Interviewer: What is the target here?

Designer: A PemK-like protein from Bacteria, possibly one domain of a longer chain. Proteins of the PemK family are typically toxins of bacterial toxin-antitoxin systems that cut RNA. The binder is a nanobody, a single antibody domain that binds mainly through three loops, CDR1, CDR2 and CDR3.

Interviewer: Here are the sequences we start from, both numbered straight along the chain.
Target: MSGKITYKQRDIVLTKFPFSNLVDFKVRPVLVLSKNSYNRKYADVIVCAVTSNLEESEYGHTITTASLEEGHLKLTNKIRVDAIANIEQAIIIKKIGCLKSALFNKVLKMIDTLFIDIK
Starting binder: QVQLVESGGGLVQAGGSLRLSCAASGFTSGFYLTHWYRQAPGKEREWVAAIDNENSYTHYADSVKGRFTISRDNAKNTVYLQMNSLKPEDTAVYYCNVEIIEGLEPDGAYWGQGTQVTVSS

A model of the two together, with the target as the first chain:
Amino acid sequence: MSGKITYKQRDIVLTKFPFSNLVDFKVRPVLVLSKNSYNRKYADVIVCAVTSNLEESEYGHTITTASLEEGHLKLTNKIRVDAIANIEQAIIIKKIGCLKSALFNKVLKMIDTLFIDIK
Amino acid sequence: QVQLVESGGGLVQAGGSLRLSCAASGFTSGFYLTHWYRQAPGKEREWVAAIDNENSYTHYADSVKGRFTISRDNAKNTVYLQMNSLKPEDTAVYYCNVEIIEGLEPDGAYWGQGTQVTVSS
Repeated sequence: MSGKITYKQRDIVLTKFPFSNLVDFKVRPVLVLSKNSYNRKYADVIVCAVTSNLEESEYGHTITTASLEEGHLKLTNKIRVDAIANIEQAIIIKKIGCLKSALFNKVLKMIDTLFIDIK
Repeated sequence: QVQLVESGGGLVQAGGSLRLSCAASGFTSGFYLTHWYRQAPGKEREWVAAIDNENSYTHYADSVKGRFTISRDNAKNTVYLQMNSLKPEDTAVYYCNVEIIEGLEPDGAYWGQGTQVTVSS
């Protein structure tokens, strides 16, 4: 058994996606949103989706390799801040990068606009 | 181009063991997952196990946990599936599959021709 890795806020990770019929295995990139104290305390993390689908989206934020503190992106990607999920850290396969702090703060502000009805 | 060759299949009595091999050639650098799938006659193909090329991640279908072990020899670019305590319901053609991941996207998938495993009661 390999040792446990606790994932950190701003990490971009590859994760296993459960299947309804359990006949295939799918991998998806996600951004870790939950703060480090949450991630150390619980088996789960709160994430949002990362996709190469660049279709117009009010709650999407475009990223490239220049957006990363660590790692590399083959293609331009979009963070979908409205595609939020709770996942177990045990199904995360690998950390592949880390979003720059300044850009992550913009993601947090975009999440605020999603949840706070501000005029 | 990646080519995959499975071997190690055969006929075995229930309770026995077999070790499957998936030898890969024509390699690319980067991160990839190697999977085993199986397909019995008249059934849908079923995922069995996965391992990454860095040996940090392994995962198994519930039906094989505790009986099957996936492993990797990176020097030989070969993935093994050790199958113990075999049951007649494990009878299937076993396929090796490599899924290459570049950045955040799958960059290609490659399949072997399969190797037959037959478990007699």
What does the site look like?

Designer: It is a patch of strands and loops on the target. Much of it is greasy, with Leu14, Phe25, Ile93 and Ile96 among its residues, and lysines such as Lys16, Lys74 and Lys94 add positive charge. The model cannot place the starting binder on it reliably. All the poses and effects we discuss are what a structure prediction model expects, and real binding may differ.

Interviewer: Trial 1 makes two swaps, Phe31Ser in CDR1 and Glu54Trp in CDR2. Should the pair be avoided?

Designer: Yes, predicted binding drops. The model finds no dependable pose before or after, so the contacts cannot say why. Ser31 gives up a large aromatic ring and Trp54 gives up a negative charge, but the trial cannot tell us which matters.

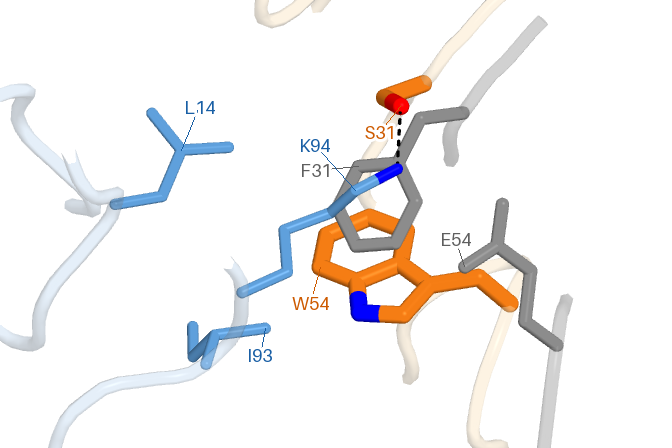
Phe31Ser and Glu54Trp, with the old side chains in gray, the new ones in orange and the target's Leu14, Ile93 and Lys94 in blue. Dashes in these pictures mark polar contacts in a single prediction; the text counts only contacts that most of the models share.

Interviewer: Trial 2 is a single swap in CDR1, Leu33Lys. In terms of binding, is it an improvement or a regression over the best design so far?

Designer: A regression, by prediction. Again neither version is placed with confidence, so no contact explains it. One plausible reason is that lysine brings a positive charge to a site that already has several.

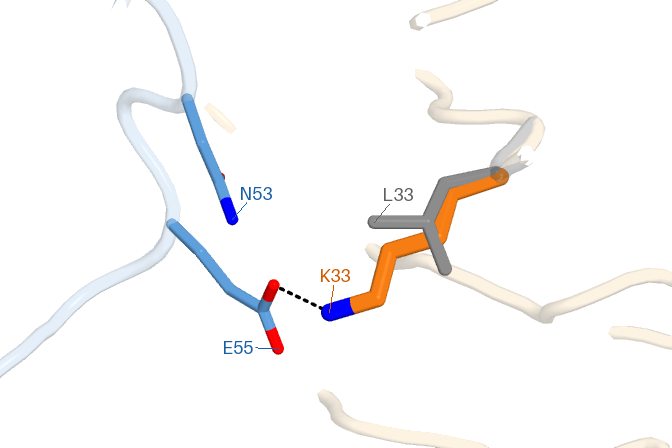
Leu33Lys, with the old binder laid onto the new pose and the target's Asn53 and Glu55 drawn.

Interviewer: Trial 3 changes two neighbours in CDR3, Gly103Val and Leu104Asn. We are deciding which designs to keep, so should this variant bind worse than the best design so far?

Designer: Yes, it is expected to bind worse. The pose is still unreliable, so the contacts are silent. The pair swaps a tiny residue for a bulkier one and a greasy residue for a polar one, and their effects cannot be separated.

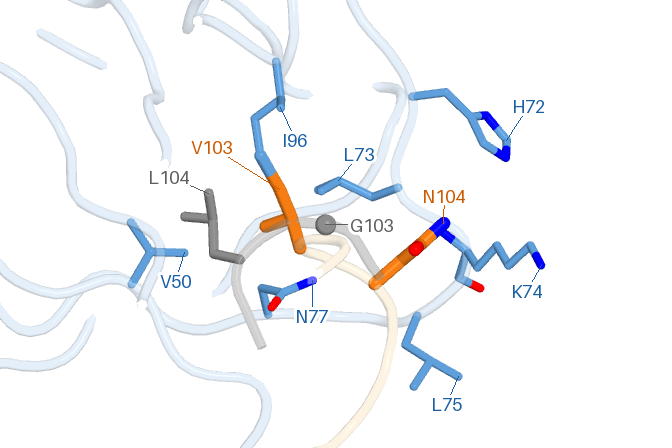
Gly103Val and Leu104Asn, with the old binder laid onto the new pose and the target's Val50, His72, Leu73, Lys74, Leu75, Asn77 and Ile96 drawn.

Interviewer: Trial 4 pairs His35Ile in CDR1 with Glu102Asp in CDR3. Is that variant worse at binding than the best design so far?

Designer: No, it is predicted to be better, and it becomes the best design so far. Before, neither residue had a trustworthy position. Now Ile35 rests against the target's Phe25, and Asp102 lies against its Lys74. Greasy beside aromatic and negative beside positive are both sensible matches, though the credit stays shared.

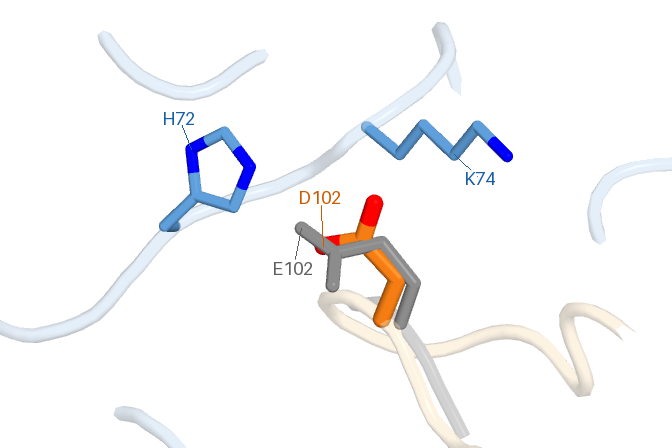
Glu102Asp, with the target's His72 and Lys74 drawn.

Interviewer: Trial 5 builds on that with Asp52Leu in CDR2 and Ile101Phe in CDR3. Should these be avoided?

Designer: No, they give a large predicted boost, and both are carried forward. Asp52 had no lasting contact with the target, while Leu52 nestles against Ile93 and Lys94. Ile101 touched Leu14, and Phe101 reaches Val27 as well. Elsewhere, the binder's Phe31 gains Ile96, Tyr57 gains Phe25, and the Asn55 side chain hydrogen-bonds to the backbone of Ile93, while Trp47 loses Asp24. More greasy surface on a greasy patch probably helps, but we cannot say which swap does more.

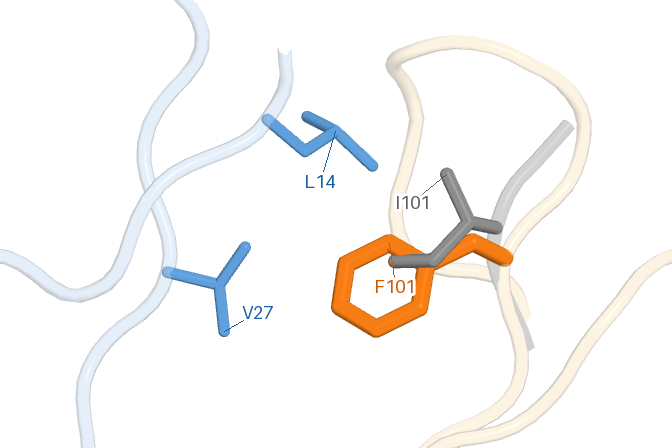
Ile101Phe, with the target's Leu14 and Val27 drawn.

Interviewer: Trial 6 takes Tyr57Ile in CDR2 together with Asp102Glu in CDR3. An improvement or a regression?

Designer: A regression, the model predicts. Tyr57 lay across Phe25, Ile91, Ile92 and Ile93, whereas Ile57 only grazes Ile93. Glu102 still sits against Lys74 but loses the salt bridge that Asp102 made. The Asn55 hydrogen bond also goes, as does His59's contact with Lys16. Losing the broad ring may hurt, but the swaps came together.

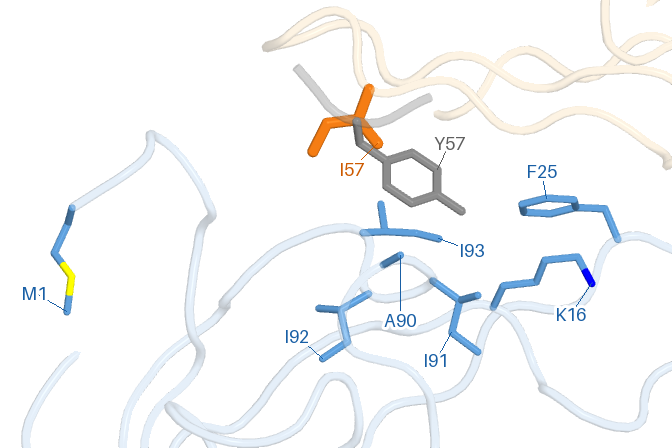
Tyr57Ile, with the target's Met1, Lys16, Phe25, Ala90, Ile91, Ile92 and Ile93 drawn.

Interviewer: Trial 7 is one swap late in CDR3, Ala109Glu. Should we expect it to bind worse than the best design so far?

Designer: No, about the same is expected, so the best design so far stands. Neither Ala109 nor Glu109 keeps a contact with the target, which fits a neutral result. The one change is that Trp47 regains Asp24.

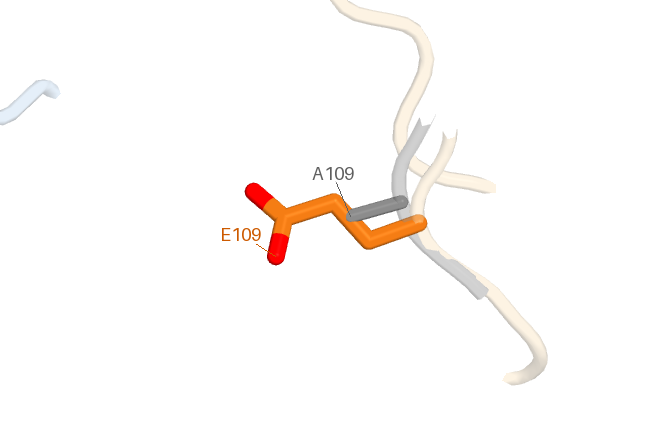
Ala109Glu, with no target residue close enough to be drawn.

Interviewer: Trial 8 puts leucine at two positions, Tyr57Leu and Asp102Leu. Is it worse at binding than the best design so far?

Designer: Yes, much worse by prediction. Leu57 keeps only Ile93 of Tyr57's four partners. Leu102 hardly meets Lys74, and with no charge it cannot form the salt bridge. Asn55's hydrogen bond and Leu104's contact with Leu14 vanish too. Either swap could be responsible.

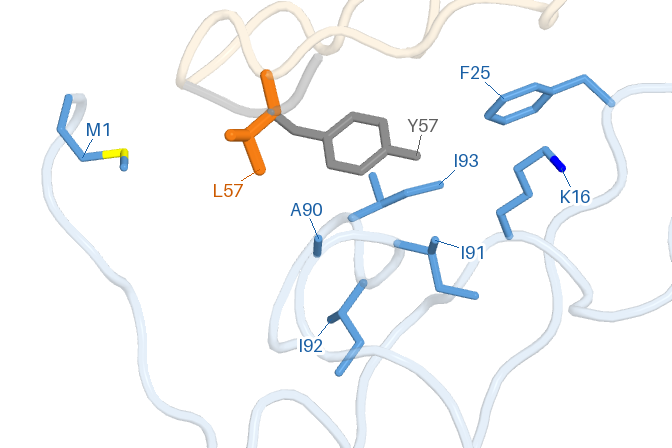
Tyr57Leu, with the target's Met1, Lys16, Phe25, Ala90, Ile91, Ile92 and Ile93 drawn.

Interviewer: Trial 9 keeps Asp102 and tries Ser56Gly with Tyr57Leu, side by side in CDR2. Should that pair be avoided?

Designer: Yes, predicted binding drops sharply. Position 56 has no firm contact either way. Leu57 again holds only Ile93, and the Asn55 hydrogen bond is lost again. The smaller, non-aromatic side chain at 57 is a likely cause, though Ser56Gly could contribute, since glycine makes a loop more flexible.

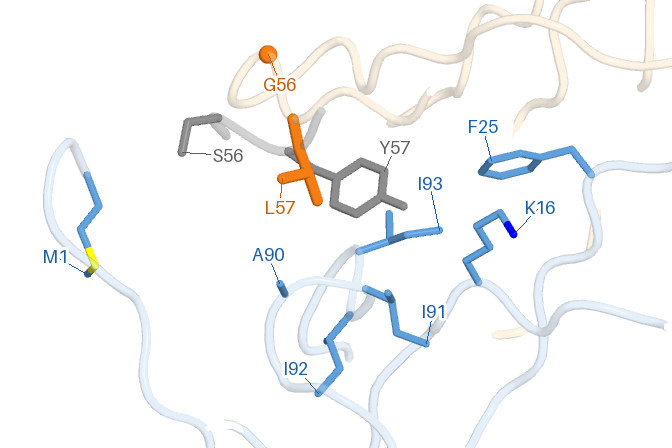
Ser56Gly and Tyr57Leu, with the target's Met1, Lys16, Phe25, Ala90, Ile91, Ile92 and Ile93 drawn.

Interviewer: Trial 10 returns to CDR3 with Asp102Ser and Leu104Tyr. Improvement or regression?

Designer: A large predicted regression. Ser102 loses the salt bridge and nearly all contact with Lys74. Leu104 sat among Ile12, Leu14, Pro29, Leu73 and Ile96. Tyr104 keeps the last two and adds Asn77, but loses the other three. Tyrosine may be too big for that pocket, though the lost charge at 102 is an equally fair suspect.

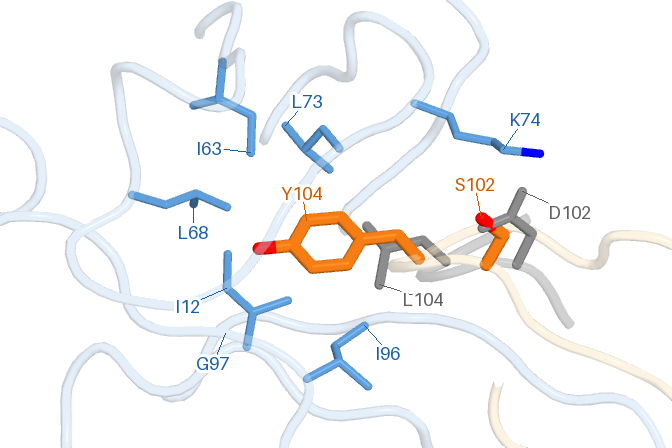
Asp102Ser and Leu104Tyr, with the target's Ile12, Ile63, Leu68, Leu73, Lys74, Ile96 and Gly97 drawn.

Interviewer: Trial 11 is Tyr57Phe alone. Should this variant bind worse than the best design so far?

Designer: No, it should bind better according to the model, and it becomes the best design so far. Phe57 touches the same four residues as Tyr57: Phe25, Ile91, Ile92 and Ile93. The only difference is the hydroxyl, so shedding a polar group amid greasy neighbours is the likely reason. As a single swap, it earns the credit itself.

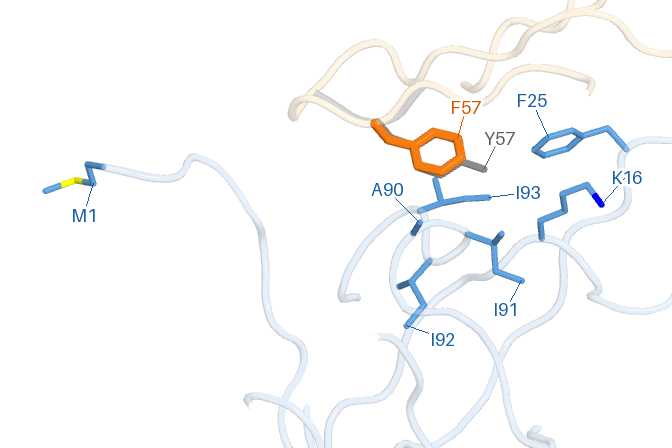
Tyr57Phe, with the target's Met1, Lys16, Phe25, Ala90, Ile91, Ile92 and Ile93 drawn.

Interviewer: Trial 12 combines Leu52Asn in CDR2 with Leu104Ile in CDR3. Is it worse than the best design so far?

Designer: No, the two are predicted to be comparable, so nothing is carried forward. Asn52 gives up Leu52's contacts with Ile93 and Lys94, but its side chain hydrogen-bonds to the backbone of Ile93, as Asn55 no longer does. Ile104 loses Ile12, gains Asn77 and keeps the rest. One bond replacing another, and one greasy side chain replacing another, would fit an even result.

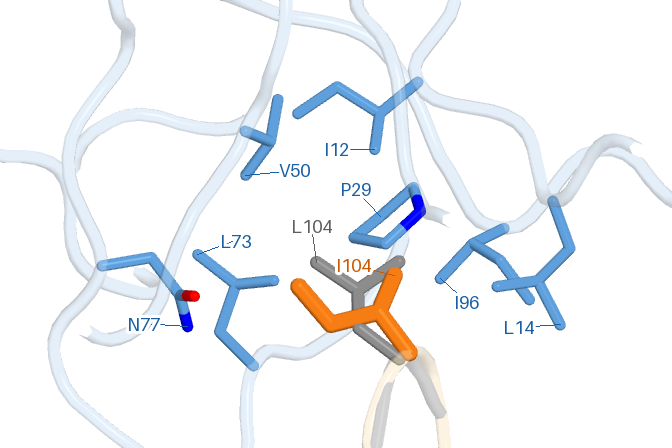
Leu104Ile, with the target's Ile12, Leu14, Pro29, Val50, Leu73, Asn77 and Ile96 drawn.

Interviewer: Trial 13 tries Leu33Lys again, now with Leu104Thr. Should these be avoided?

Designer: Yes, predicted binding falls steeply. Leu33 had touched Phe25 and Ile93, and Leu104 filled its greasy pocket. With both replaced, the model no longer places the binder reliably. A charge and a polar group where greasy side chains sat would explain that, but not which one weighs more.

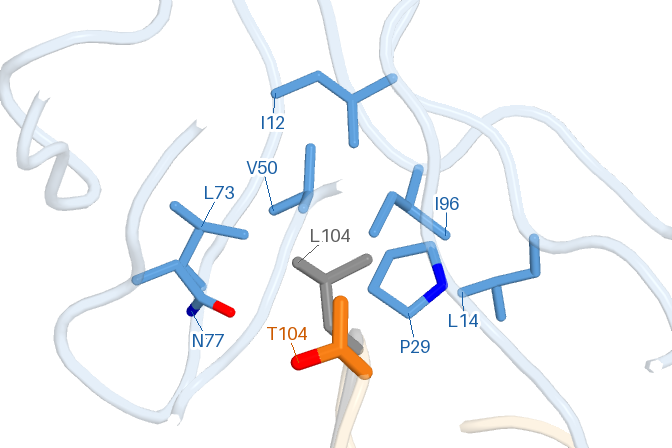
Leu104Thr, with the target's Ile12, Leu14, Pro29, Val50, Leu73, Asn77 and Ile96 drawn.

Interviewer: Trial 14 takes Asp102Tyr and Gly103His, adjacent in CDR3. Improvement or regression?

Designer: A regression, and a large one by prediction. Tyr102 has no lasting contact, so the salt bridge with Lys74 is gone. His103 does find His72 and Lys74, but Leu104 next door loses Ile12 and Leu14. The new contacts apparently don't make up for the lost charge pairing and greasy contact.

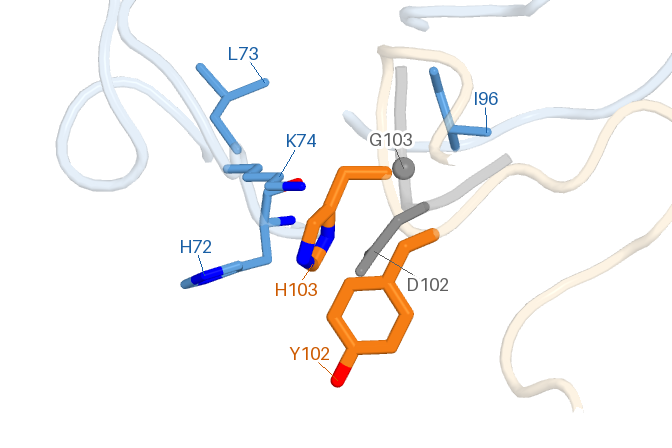
Asp102Tyr and Gly103His, with the target's His72, Leu73, Lys74 and Ile96 drawn.

Interviewer: Trial 15 swaps Ile35Ser in CDR1 and Ser56His in CDR2. Would you expect worse binding than the best design so far?

Designer: Yes, far worse is expected. Ser35 loses Ile35's contact with Phe25, and His56 loses a faint touch on Gly3. Trp47 also lets go of Lys16 and Leu22. The binder's Asp107 gains a salt bridge with Lys74, without rescuing the prediction. Small, polar serine is a poor match for Phe25, though His56 may share the blame.

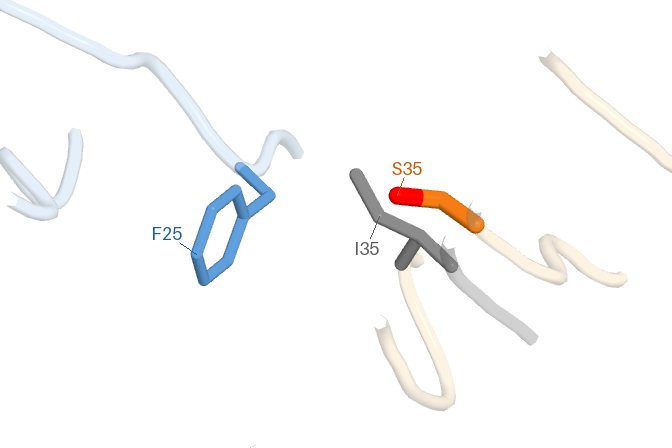
Ile35Ser, with the target's Phe25 drawn.

Interviewer: Trial 16 pairs Leu33Val with Asp102Trp. Is it worse at binding than the best design so far?

Designer: Yes, much worse, the model predicts. The shorter Val33 keeps Ile93 but misses Phe25. Trp102 leans on Lys74 without a salt bridge, although Asp107 now forms one. Trp47 loses Leu22, and Leu104 loses Leu14. The swaps cannot be separated.

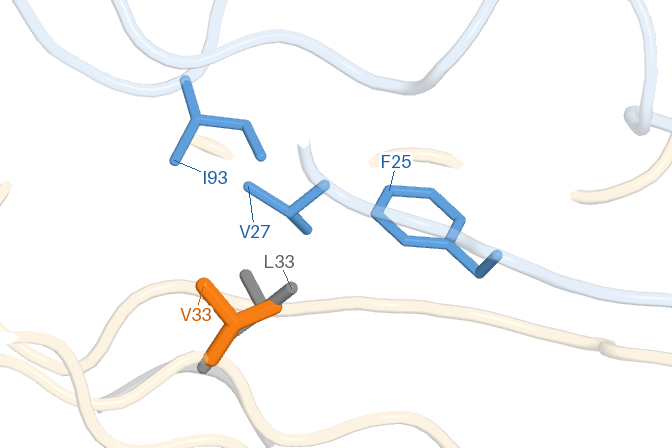
Leu33Val, with the target's Phe25, Val27 and Ile93 drawn.

Interviewer: So which design stands at the end?

Designer: The one from trial 11, carrying His35Ile, Asp52Leu, Tyr57Phe, Ile101Phe and Glu102Asp. It is predicted to bind far better than the start, with a confident pose.
Final binder: QVQLVESGGGLVQAGGSLRLSCAASGFTSGFYLTIWYRQAPGKEREWVAAILNENSFTHYADSVKGRFTISRDNAKNTVYLQMNSLKPEDTAVYYCNVEIFDGLEPDGAYWGQGTQVTVSS

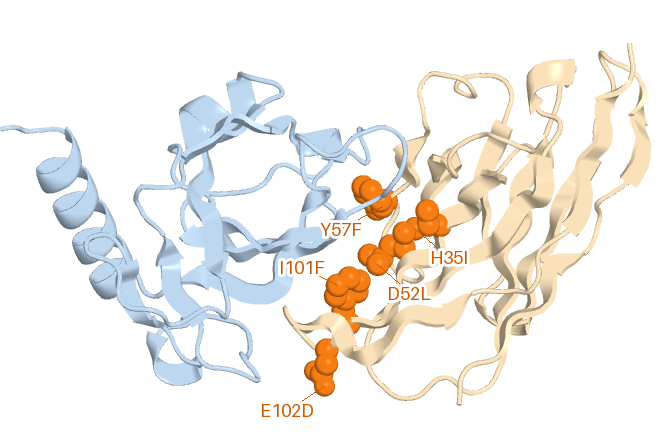
The whole final complex, with the target in pale blue, the binder in pale orange and the side chains that differ from the start as orange spheres.

Interviewer: What does this target want from a binder?

Designer: The predictions favor greasy side chains around a few well-placed charges. At 57, an aromatic looks best, with Phe ahead of Tyr; Ile and Leu did worse, though always with a partner swap. At 104, Leu or Ile suits the pocket, while Asn, Thr and Tyr all came in losing pairs. Leu33 and Ile35 cover Phe25, so avoid lysine at 33 and be wary of serine at 35. Phe101 looks useful but arrived with Leu52, and 52 seems to accept Asn, at least beside Ile104.

For charge, keep Asp102 opposite Lys74. Every replacement tried there lost the salt bridge and fared worse, though never alone. In the final pose, Glu54 also pairs with Lys94, and the framework's Arg45 with Asp24. Asn55 and framework residue Trp47 add hydrogen bonds, to Ile93 and to Leu22 and Val23. Position 109 lies outside the contact area and appears free to vary.